# Varying a minibinder against a DUF4154 protein

The target was a DUF4154 domain-containing protein from Bacteroidota, and the sequence used may represent a single domain of it.

Target sequence: MKMFKALAVAALLISGSTYAQERSVEEVYSMMVFNFTKYVQWPDHAGSGEFVIGVVGNADIYNTLNGWYGGKPRGTKTYVIKKFANASEVTDCHVLFIDKSKSSEFEAANNKVKGKGTLVITDKNGLGEKGSGINFKMVDNKLKFELNQKAIEASNLKVSGALSSMAILI

The site lay along a target helix that began with a polar, acidic stretch, including Glu22, Ser24, Glu26 and Glu27, and continued through the largely hydrophobic Val28, Met31, Met32, Phe36 and Tyr39. Flanking it were the helical residues Trp68, Tyr69 and Met166, and a strand carrying Leu143 and Phe145.

Starting binder, 73 residues: MEETEAERRRRRAREEIRRALAAQPDIDARALARRVLRRYFGVDPDEPDPEAFELLLDLVALLEARRRRRAAA

This is the structural model for those sequences.
Amino acid sequence: MKMFKALAVAALLISGSTYAQERSVEEVYSMMVFNFTKYVQWPDHAGSGEFVIGVVGNADIYNTLNGWYGGKPRGTKTYVIKKFANASEVTDCHVLFIDKSKSSEFEAANNKVKGKGTLVITDKNGLGEKGSGINFKMVDNKLKFELNQKAIEASNLKVSGALSSMAILI
Amino acid sequence: MEETEAERRRRRAREEIRRALAAQPDIDARALARRVLRRYFGVDPDEPDPEAFELLLDLVALLEARRRRRAAA
């Protein structure tokens, strides 16, 4: 009796194909997160060391950022990607991306990095107004992002005119 | 009403993305983004270019809409 192995192989192949489609959104979000780093200047931009992108609560975005951009140069610094399971694991970083699934932990995560030269990026209605530096938002079936000028200034970040021109300024 | 060259370029890029996603639903999003951005804007997806970034936003919106339709089916 040899019929069960063929079914397992077919199920695995179908699952692999479905998984590839599910990841596409996270891959483009990862490209956008990396791009934001090109439009912003940090207070320690002249120093050497690590340029740290922290990711809260999204393994696919972490794996994509790390696989594509980890180890790449940024001026005198090197991109380093860190994964945080939740707000309590957050340590100092230049960028903190908080996945939509962890939006309830925003205040705790933001408080750990507030005022420390961290660009906080979120994807939940209302979090821009609550102090996230950049917040993704759907408007009339188009993806846009909010830029919180007060949060940016409080973190001593400088934003290019190109980024400001693309944003919803709040 | 006249469409600017930049608006036409972005529209054509978006149309190519829609065609590619229809023809190959499991297409590699990075490869697709790279191909379209190079063709229409002469940049890679990770280069700072406002028009390229706007297209990435469009791509997410298209991919999210497809994800929602598949989840509802």

The binder laid its third helix along this site. The start of its second helix also touched the target, as did the loop joining the two. All structures and binding effects described here were computed, not measured in a laboratory. Each variant was made from the best design so far and compared with it.

## A29F, L59M and L63E

With A29F, L59M and L63E on the binder, predicted binding fell far below that of the starting design. Ala29 had rested against the target's Ser24, whereas phenylalanine spread across Arg23, Ser24, Val25 and Val28. Met59 kept leucine's contact with target Val28. Glu63 still touched target Val25, but gave up Ser24 and brought a negative charge close to Glu22. Charge repulsion and crowding by the new ring were both plausible causes, and this variant could not separate them. None of the changes was kept.

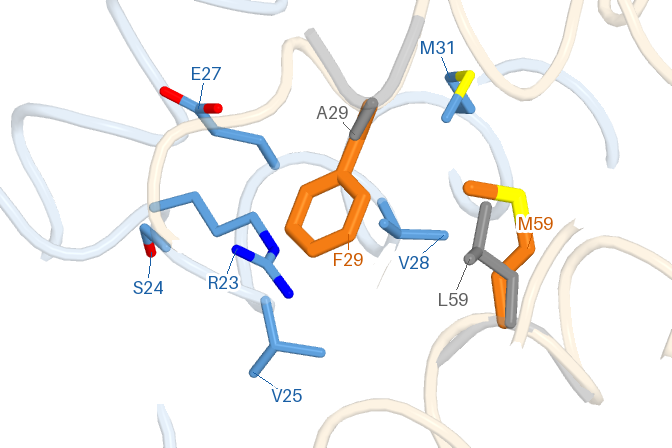
A29F and L59M near target Arg23, Ser24, Val25 and Val28, with old side chains in gray, new ones in orange and target residues in blue. The close-ups each come from a single predicted structure, whose polar contacts are dashed; only those that persist from model to model count as bonds in the text.

## D46V

D46V greatly worsened predicted affinity and was dropped. Asp46, in the binder's connecting loop, had lain against the target's Phe34 and Tyr69, and valine retained only Tyr69. Nearby, binder Asp49 lost its backbone hydrogen bond with target Tyr39. Aspartate and β-branched valine prefer different backbone conformations, so the change may have disturbed the loop beyond the residue itself.

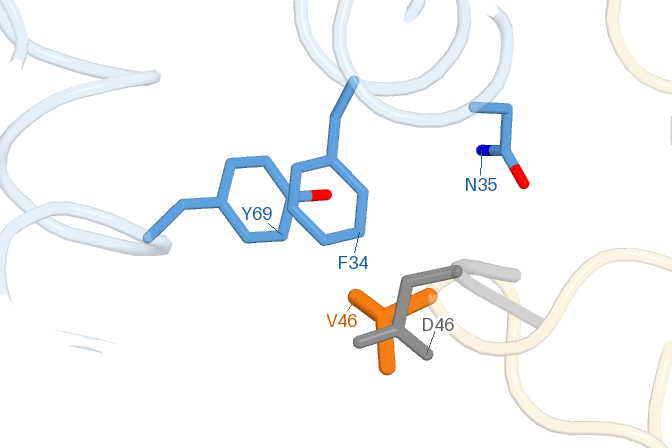
D46V beside target Phe34, Asn35 and Tyr69.

## A29G

The binder with A29G was predicted to outbind the starting design, and it became the best design so far. At the start of the second helix, alanine's contact with target Ser24 gave way to a backbone hydrogen bond with the same residue. Removing the methyl group probably let the two chains approach more closely, which would also fit the idea that phenylalanine had been too bulky here.

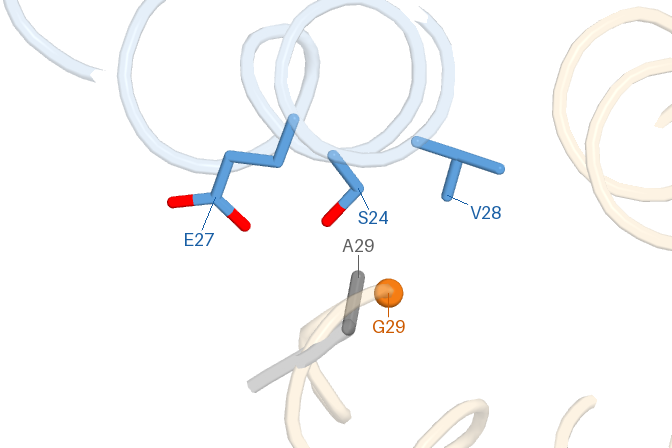
A29G with target Ser24, Glu27 and Val28.

## E54L, L57Q and A61V

E54L, L57Q and A61V together raised predicted binding, and all three were carried forward alongside Gly29. All lay in the third helix. Glu54 had touched target Met166, while Leu54 found no consistent partner. Leu57 had sat among the target's Met32, Phe136, Leu143 and Phe145. Glutamine kept only Leu143, but also hydrogen-bonded to its backbone. Ala61 had merely grazed the target, whereas valine settled against Met138, Lys142 and Leu143.

An amide suits exposed backbone on a strand, and a somewhat larger hydrophobic residue can close a gap beside it. Either might have outweighed the lost contacts, but no change could be credited alone.

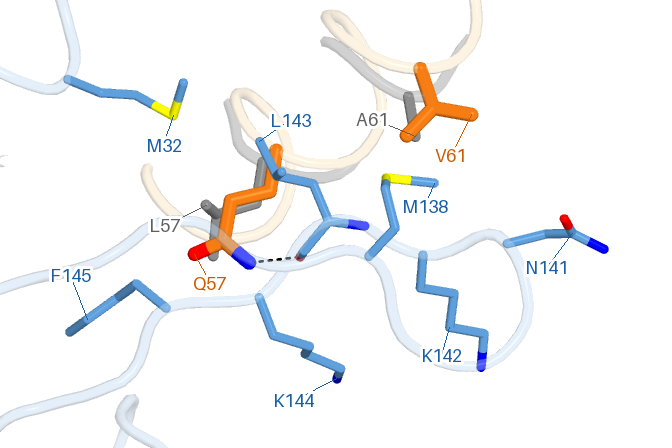
L57Q and A61V near target Met32, Met138, Lys142, Leu143 and Phe145.

## D46A, D49S and R67K

The combination of D46A, D49S and R67K sharply worsened predicted affinity and was discarded. In the best design so far, Asp46 formed a salt bridge with target Lys72 as well as touching Phe34 and Tyr69. Alanine kept only Tyr69. Ser49 lacked the backbone hydrogen bond that Asp49 had made with target Tyr39.

In the third helix, Arg67 had hydrogen-bonded to the backbone of target Glu22, leaned on Val25 and paired with Glu26. Lysine, despite its matching charge, scarcely reached either glutamate. Polar anchors were thus lost at both ends of the site, and either loss could have mattered.

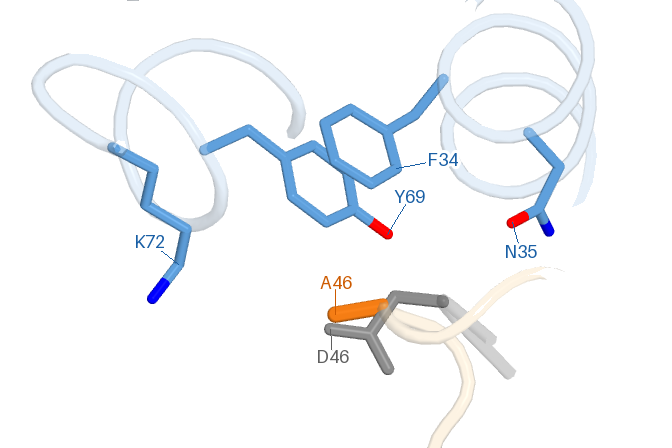
D46A with target Phe34, Asn35, Tyr69 and Lys72.

## E64S

The binder with E64S roughly matched the best design so far in predicted binding and did not replace it. Glu64, in the third helix, had rested on target Val25, which the shorter serine only brushed. Apparently neither that contact nor the charge contributed much.

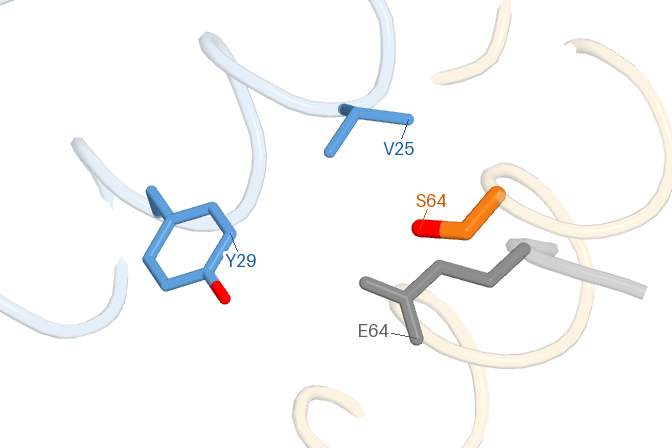
E64S near target Val25 and Tyr29.

## R30W

R30W left predicted binding about level and was not adopted. Like arginine, tryptophan in this second-helix position lay against the target's Met31 and Trp68. It added a backbone hydrogen bond with target Glu27, and binder Asp46 gained a hydrogen bond to target Tyr69. Both side chains offer a broad, flat surface, which may explain their equivalence. The extra bonds brought no evident advantage.

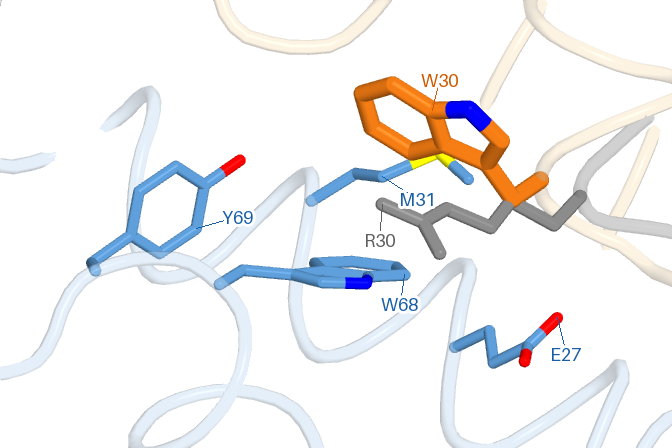
R30W with target Glu27, Met31, Trp68 and Tyr69.

## R30Y, E47N and L56E

R30Y, E47N and L56E severely worsened predicted affinity and were rejected. The complex could not be modelled with confidence, leaving only the old contacts as a guide. Position 30 had already accepted an aromatic residue, and Glu47 in the loop had hardly touched target Asn35. Leu56, however, had nestled among the target's Val28, Met31 and Met32. A carboxylate is costly to bury in such surroundings, making L56E the likeliest cause, although it was not tested alone.

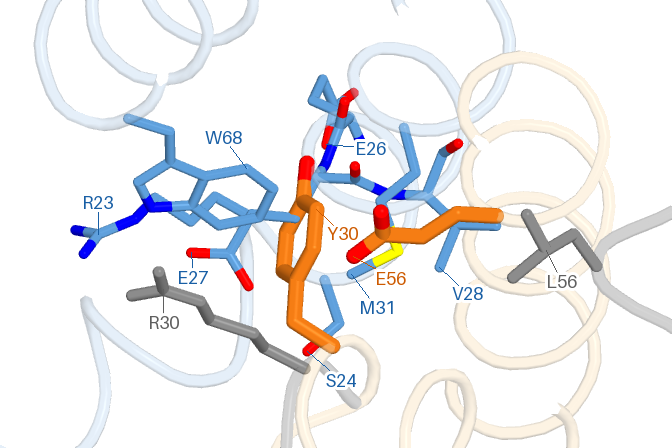
R30Y and L56E laid onto the earlier design's pose, near target Glu27, Val28, Met31 and Trp68.

## L56F

The binder with L56F was predicted to underperform the best design so far by a wide margin, so leucine stayed. Again no reliable binding arrangement emerged. Since phenylalanine is hydrophobic too, the patch formed by target Val28, Met31 and Met32 seemed to demand a particular size and shape as well. A rigid ring may not have fitted where leucine did.

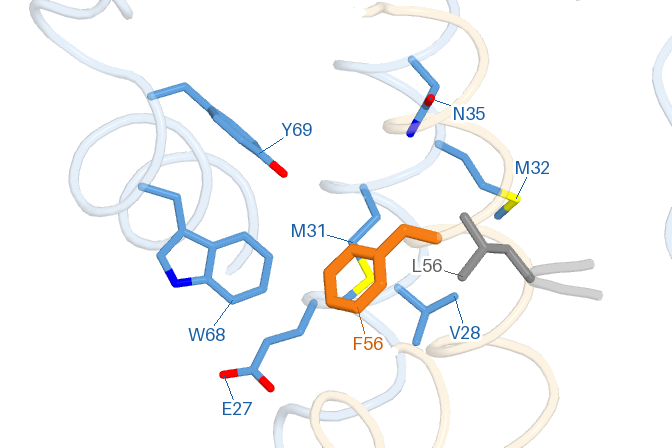
L56F laid onto the earlier design's pose, with target Val28, Met31, Met32 and Asn35.

## A33L, E47Q and V60L

With A33L, E47Q and V60L, predicted binding dropped steeply, and the variant was set aside. Leu33, in the second helix, touched target Met31 just as alanine had, and Gln47 remained marginal to Asn35. Leu60, in the third helix, kept valine's contacts with target Val28, Tyr29 and Leu143 and added Val25 and Met32.

Elsewhere, binder Pro25 gained a backbone hydrogen bond with target Gln21, but Gly29 lost its bond with Ser24. One or both leucines may have nudged the binder out of its close fit, despite the wider contact.

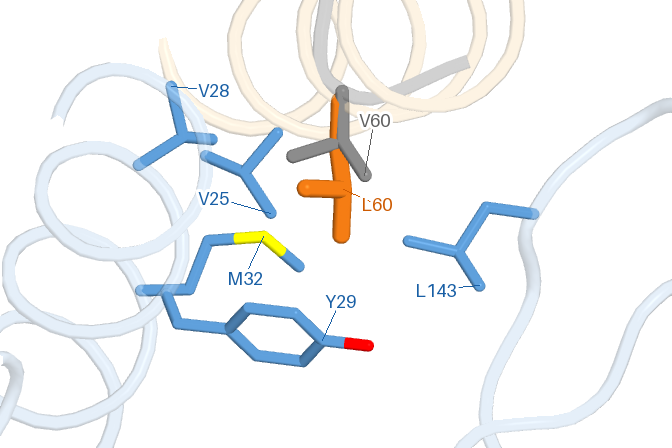
V60L among target Val25, Val28, Tyr29, Met32 and Leu143.

## A33G, V60L and L63W

A33G, V60L and L63W greatly worsened predicted affinity and were not retained. The placement of the binder was too uncertain to interpret. Glycine removed the methyl group that had touched target Met31 and may have destabilized the second helix. The other changes added bulk where Val60 had met target Val28, Tyr29 and Leu143, and where Leu63 had met Ser24. V60L was shared with the previous variant, which cast suspicion on it without isolating it.

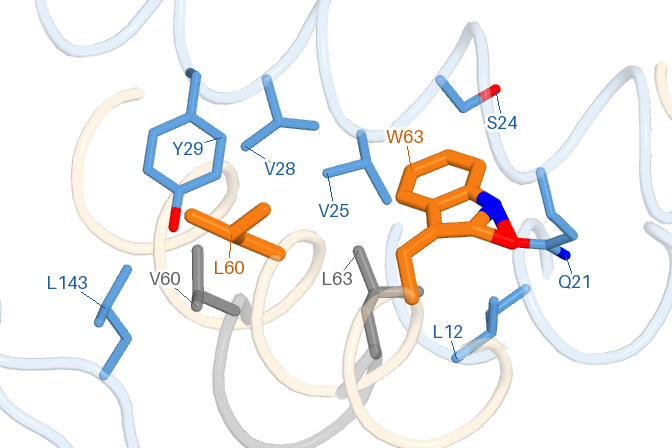
V60L and L63W with target Ser24, Val25, Val28, Tyr29 and Leu143.

## P45S

The binder with P45S fell far short of the best design so far in predicted binding, and the change was dropped. Pro45, in the connecting loop, had rested on target Met31 and made a backbone hydrogen bond with Asn35. Serine held neither contact steadily. The effect spread, as binder Arg30 left target Met31, Asp46 left Tyr69, and the backbone hydrogen bond with Tyr39 passed from binder Asp49 to Pro48. The loop appeared to have shifted, perhaps because serine offered too little nonpolar surface to seat it.

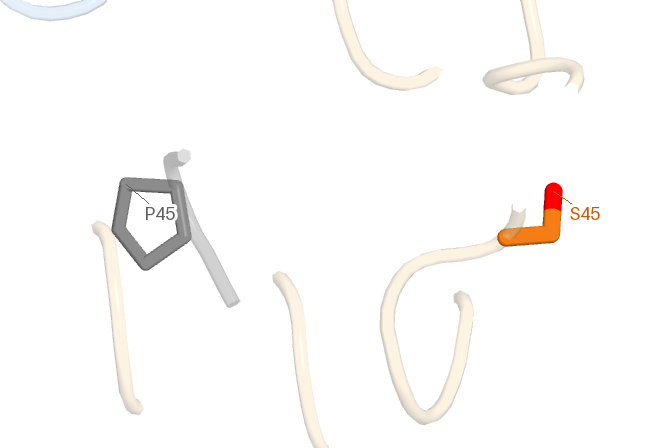
P45S, with the old binder laid onto the new pose and no target residue near enough to be drawn.

## D46L, D49F and L56K

D46L, D49F and L56K sent predicted binding far down and were discarded. No trustworthy model of the complex resulted. Leu46 could not reproduce aspartate's salt bridge with target Lys72, and Phe49 put a ring where the loop had hydrogen-bonded with Tyr39. Lys56 directed a charge toward target Val28, Met31 and Met32. Any of these mismatches might have been sufficient.

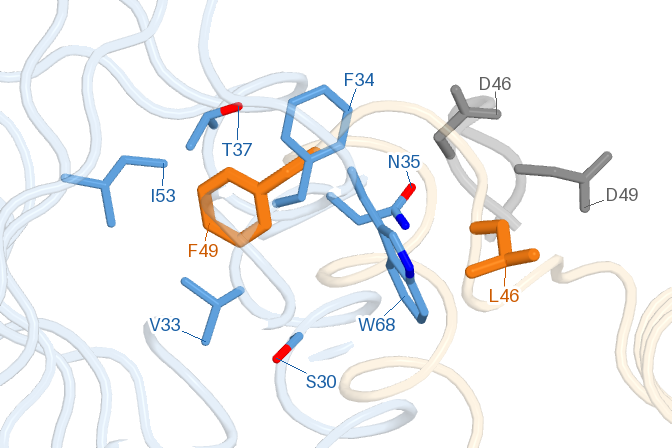
D46L and D49F laid onto the earlier design's pose, near target Val33, Phe34, Asn35 and Trp68.

## Q57Y, R67I and R70H

Predicted affinity was much worse with Q57Y, R67I and R70H, and none was kept. With no dependable model, the explanation rested on what had been removed from the third helix. Tyrosine replaced the amide that had bonded to the backbone of target Leu143, and isoleucine could not make Arg67's polar contacts with target Glu22 and Glu26. Arg70 had only skimmed target Gln21, so its replacement seemed the least likely cause.

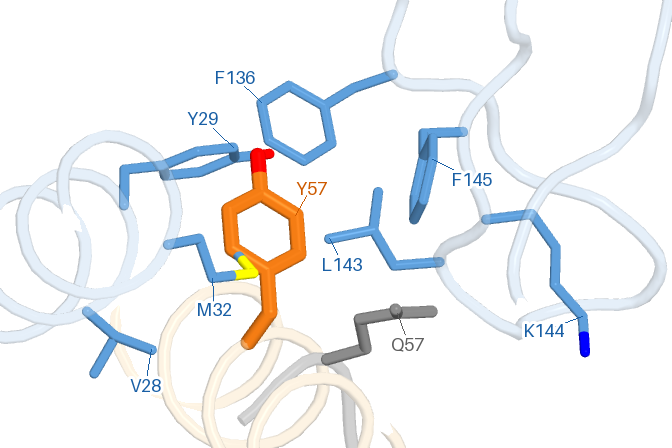
Q57Y laid onto the earlier design's pose, with target Met32, Phe136, Leu143 and Phe145.

## D26Y, Q57N and R66L

The binder with D26Y, Q57N and R66L was predicted to bind far more weakly than the best design so far and was rejected. Its position on the target was again unresolved. Asp26, in the loop before the second helix, had touched target Gln21. Arg66, in the third helix, had made a hydrogen bond to target Ser24 that a leucine side chain could not supply. Asn57 kept the amide but, being a carbon shorter, may not have reached the backbone of target Leu143. The individual effects remained unknown.

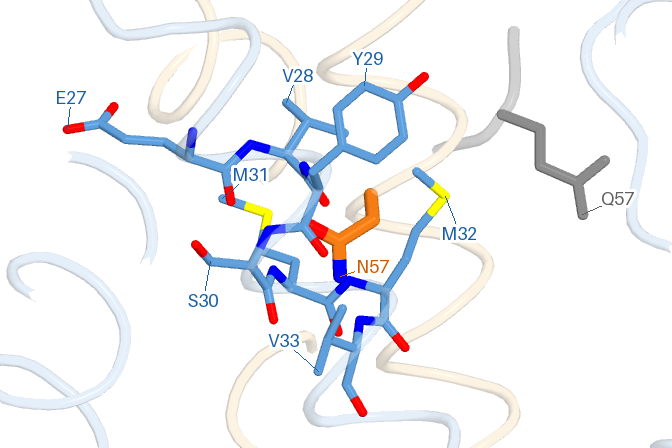
Q57N laid onto the earlier design's pose, near target Val28, Tyr29, Met31 and Met32.

## L63V

L63V lowered predicted binding drastically, so leucine was retained. The variant could not be placed confidently on the target. Leu63 had touched only target Ser24, and that modest contact did not explain so large an effect. Leucine may have supported the third helix itself, since valine is a poorer helix former. Glutamate and tryptophan had also fared badly here, though alongside other changes.

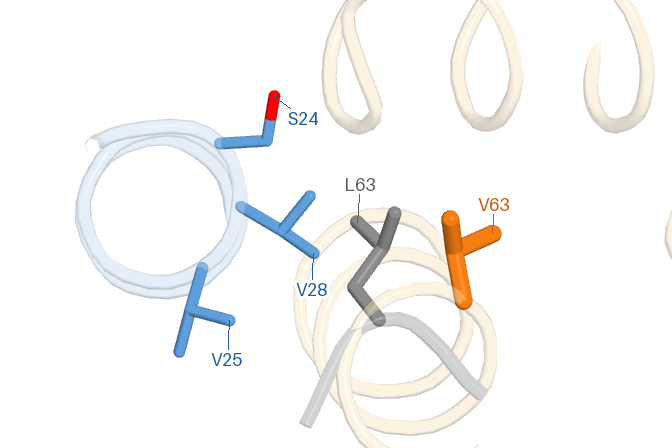
L63V laid onto the earlier design's pose, with target Ser24, Val25 and Val28.

## F53Q

F53Q severely worsened predicted affinity and was not kept. Phe53, early in the third helix, had occupied a largely hydrophobic pocket lined by the target's Met32, Asn35, Phe36, Phe145 and Met166. With glutamine, no convincing complex was obtained. A flexible polar side chain would fill that space poorly, which suggested that the ring was a principal anchor.

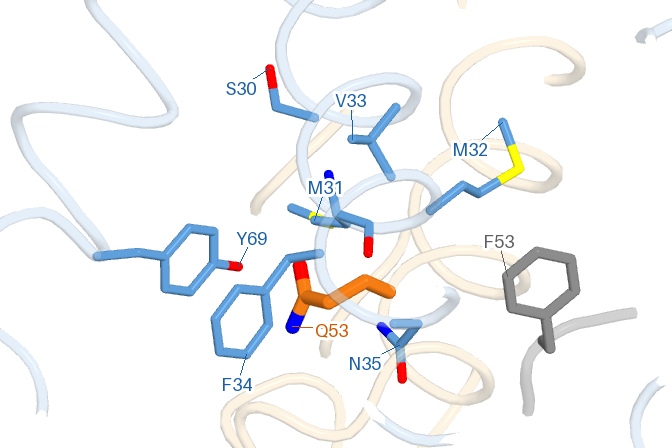
F53Q laid onto the earlier design's pose, near target Met31, Met32, Phe34 and Asn35.

## P45T

The binder with P45T about matched the best design so far in predicted binding and did not displace it. Threonine preserved both of proline's interactions, the contact with target Met31 and the backbone hydrogen bond with Asn35. The proline ring was therefore dispensable, and threonine's methyl group may have supplied the nonpolar surface that serine lacked. Binder Asp46 lost its contact with target Tyr69, as it had with serine, so that loss alone seemed to cost little.

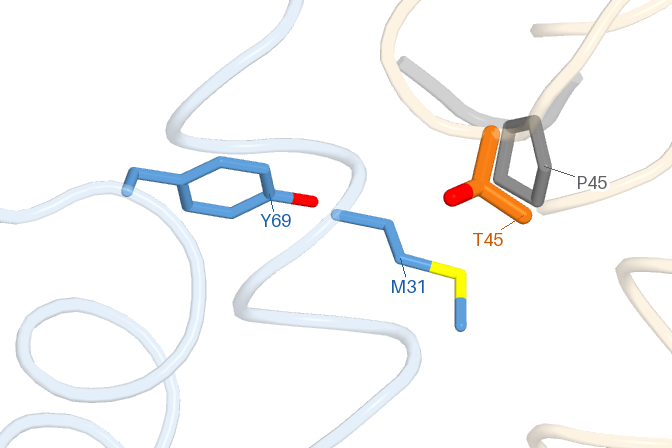
P45T with target Met31 and Tyr69.

## The best design overall

The best design carried A29G, E54L, L57Q and A61V. It was predicted to bind better than the starting design, and its interface was modelled with confidence.

Final sequence: MEETEAERRRRRAREEIRRALAAQPDIDGRALARRVLRRYFGVDPDEPDPEAFLLLQDLVVLLEARRRRRAAA

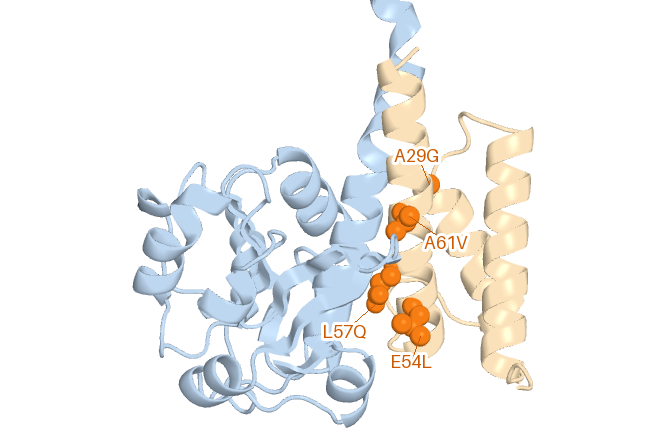
The whole final complex, with the target in pale blue, the binder in pale orange and side chains that differ from the start as orange spheres.

## What this target wants from a binder

The predictions favored a closely fitted hydrophobic core on the binder's third helix, with Phe53 in the pocket around target Phe36 and Phe145, and Leu56 against target Val28, Met31 and Met32. Leu63 was also favored, for less obvious reasons. Val60 and Ala33 were best left alone, although they were changed only in combinations.

Around that core, the predictions favored glycine at binder position 29, allowing a backbone hydrogen bond with target Ser24. Gln57 and Val61 suited the strand around target Leu143, as part of a set with Leu54. The connecting loop did best with proline or threonine at 45 against target Met31, and aspartate at 46 near target Lys72. Grouped changes gave weaker support for keeping Asp49 by target Tyr39 and Arg67 by target Glu22 and Glu26. Binder positions 30 and 64 tolerated tryptophan and serine respectively, without predicted gain.

The changes to avoid were a polar residue at binder position 53, a ring or probably a charge at 56, serine at 45, and valine at 46 or 63. Extra bulk in the core deserved caution, since the predictions rewarded fit more than added contact.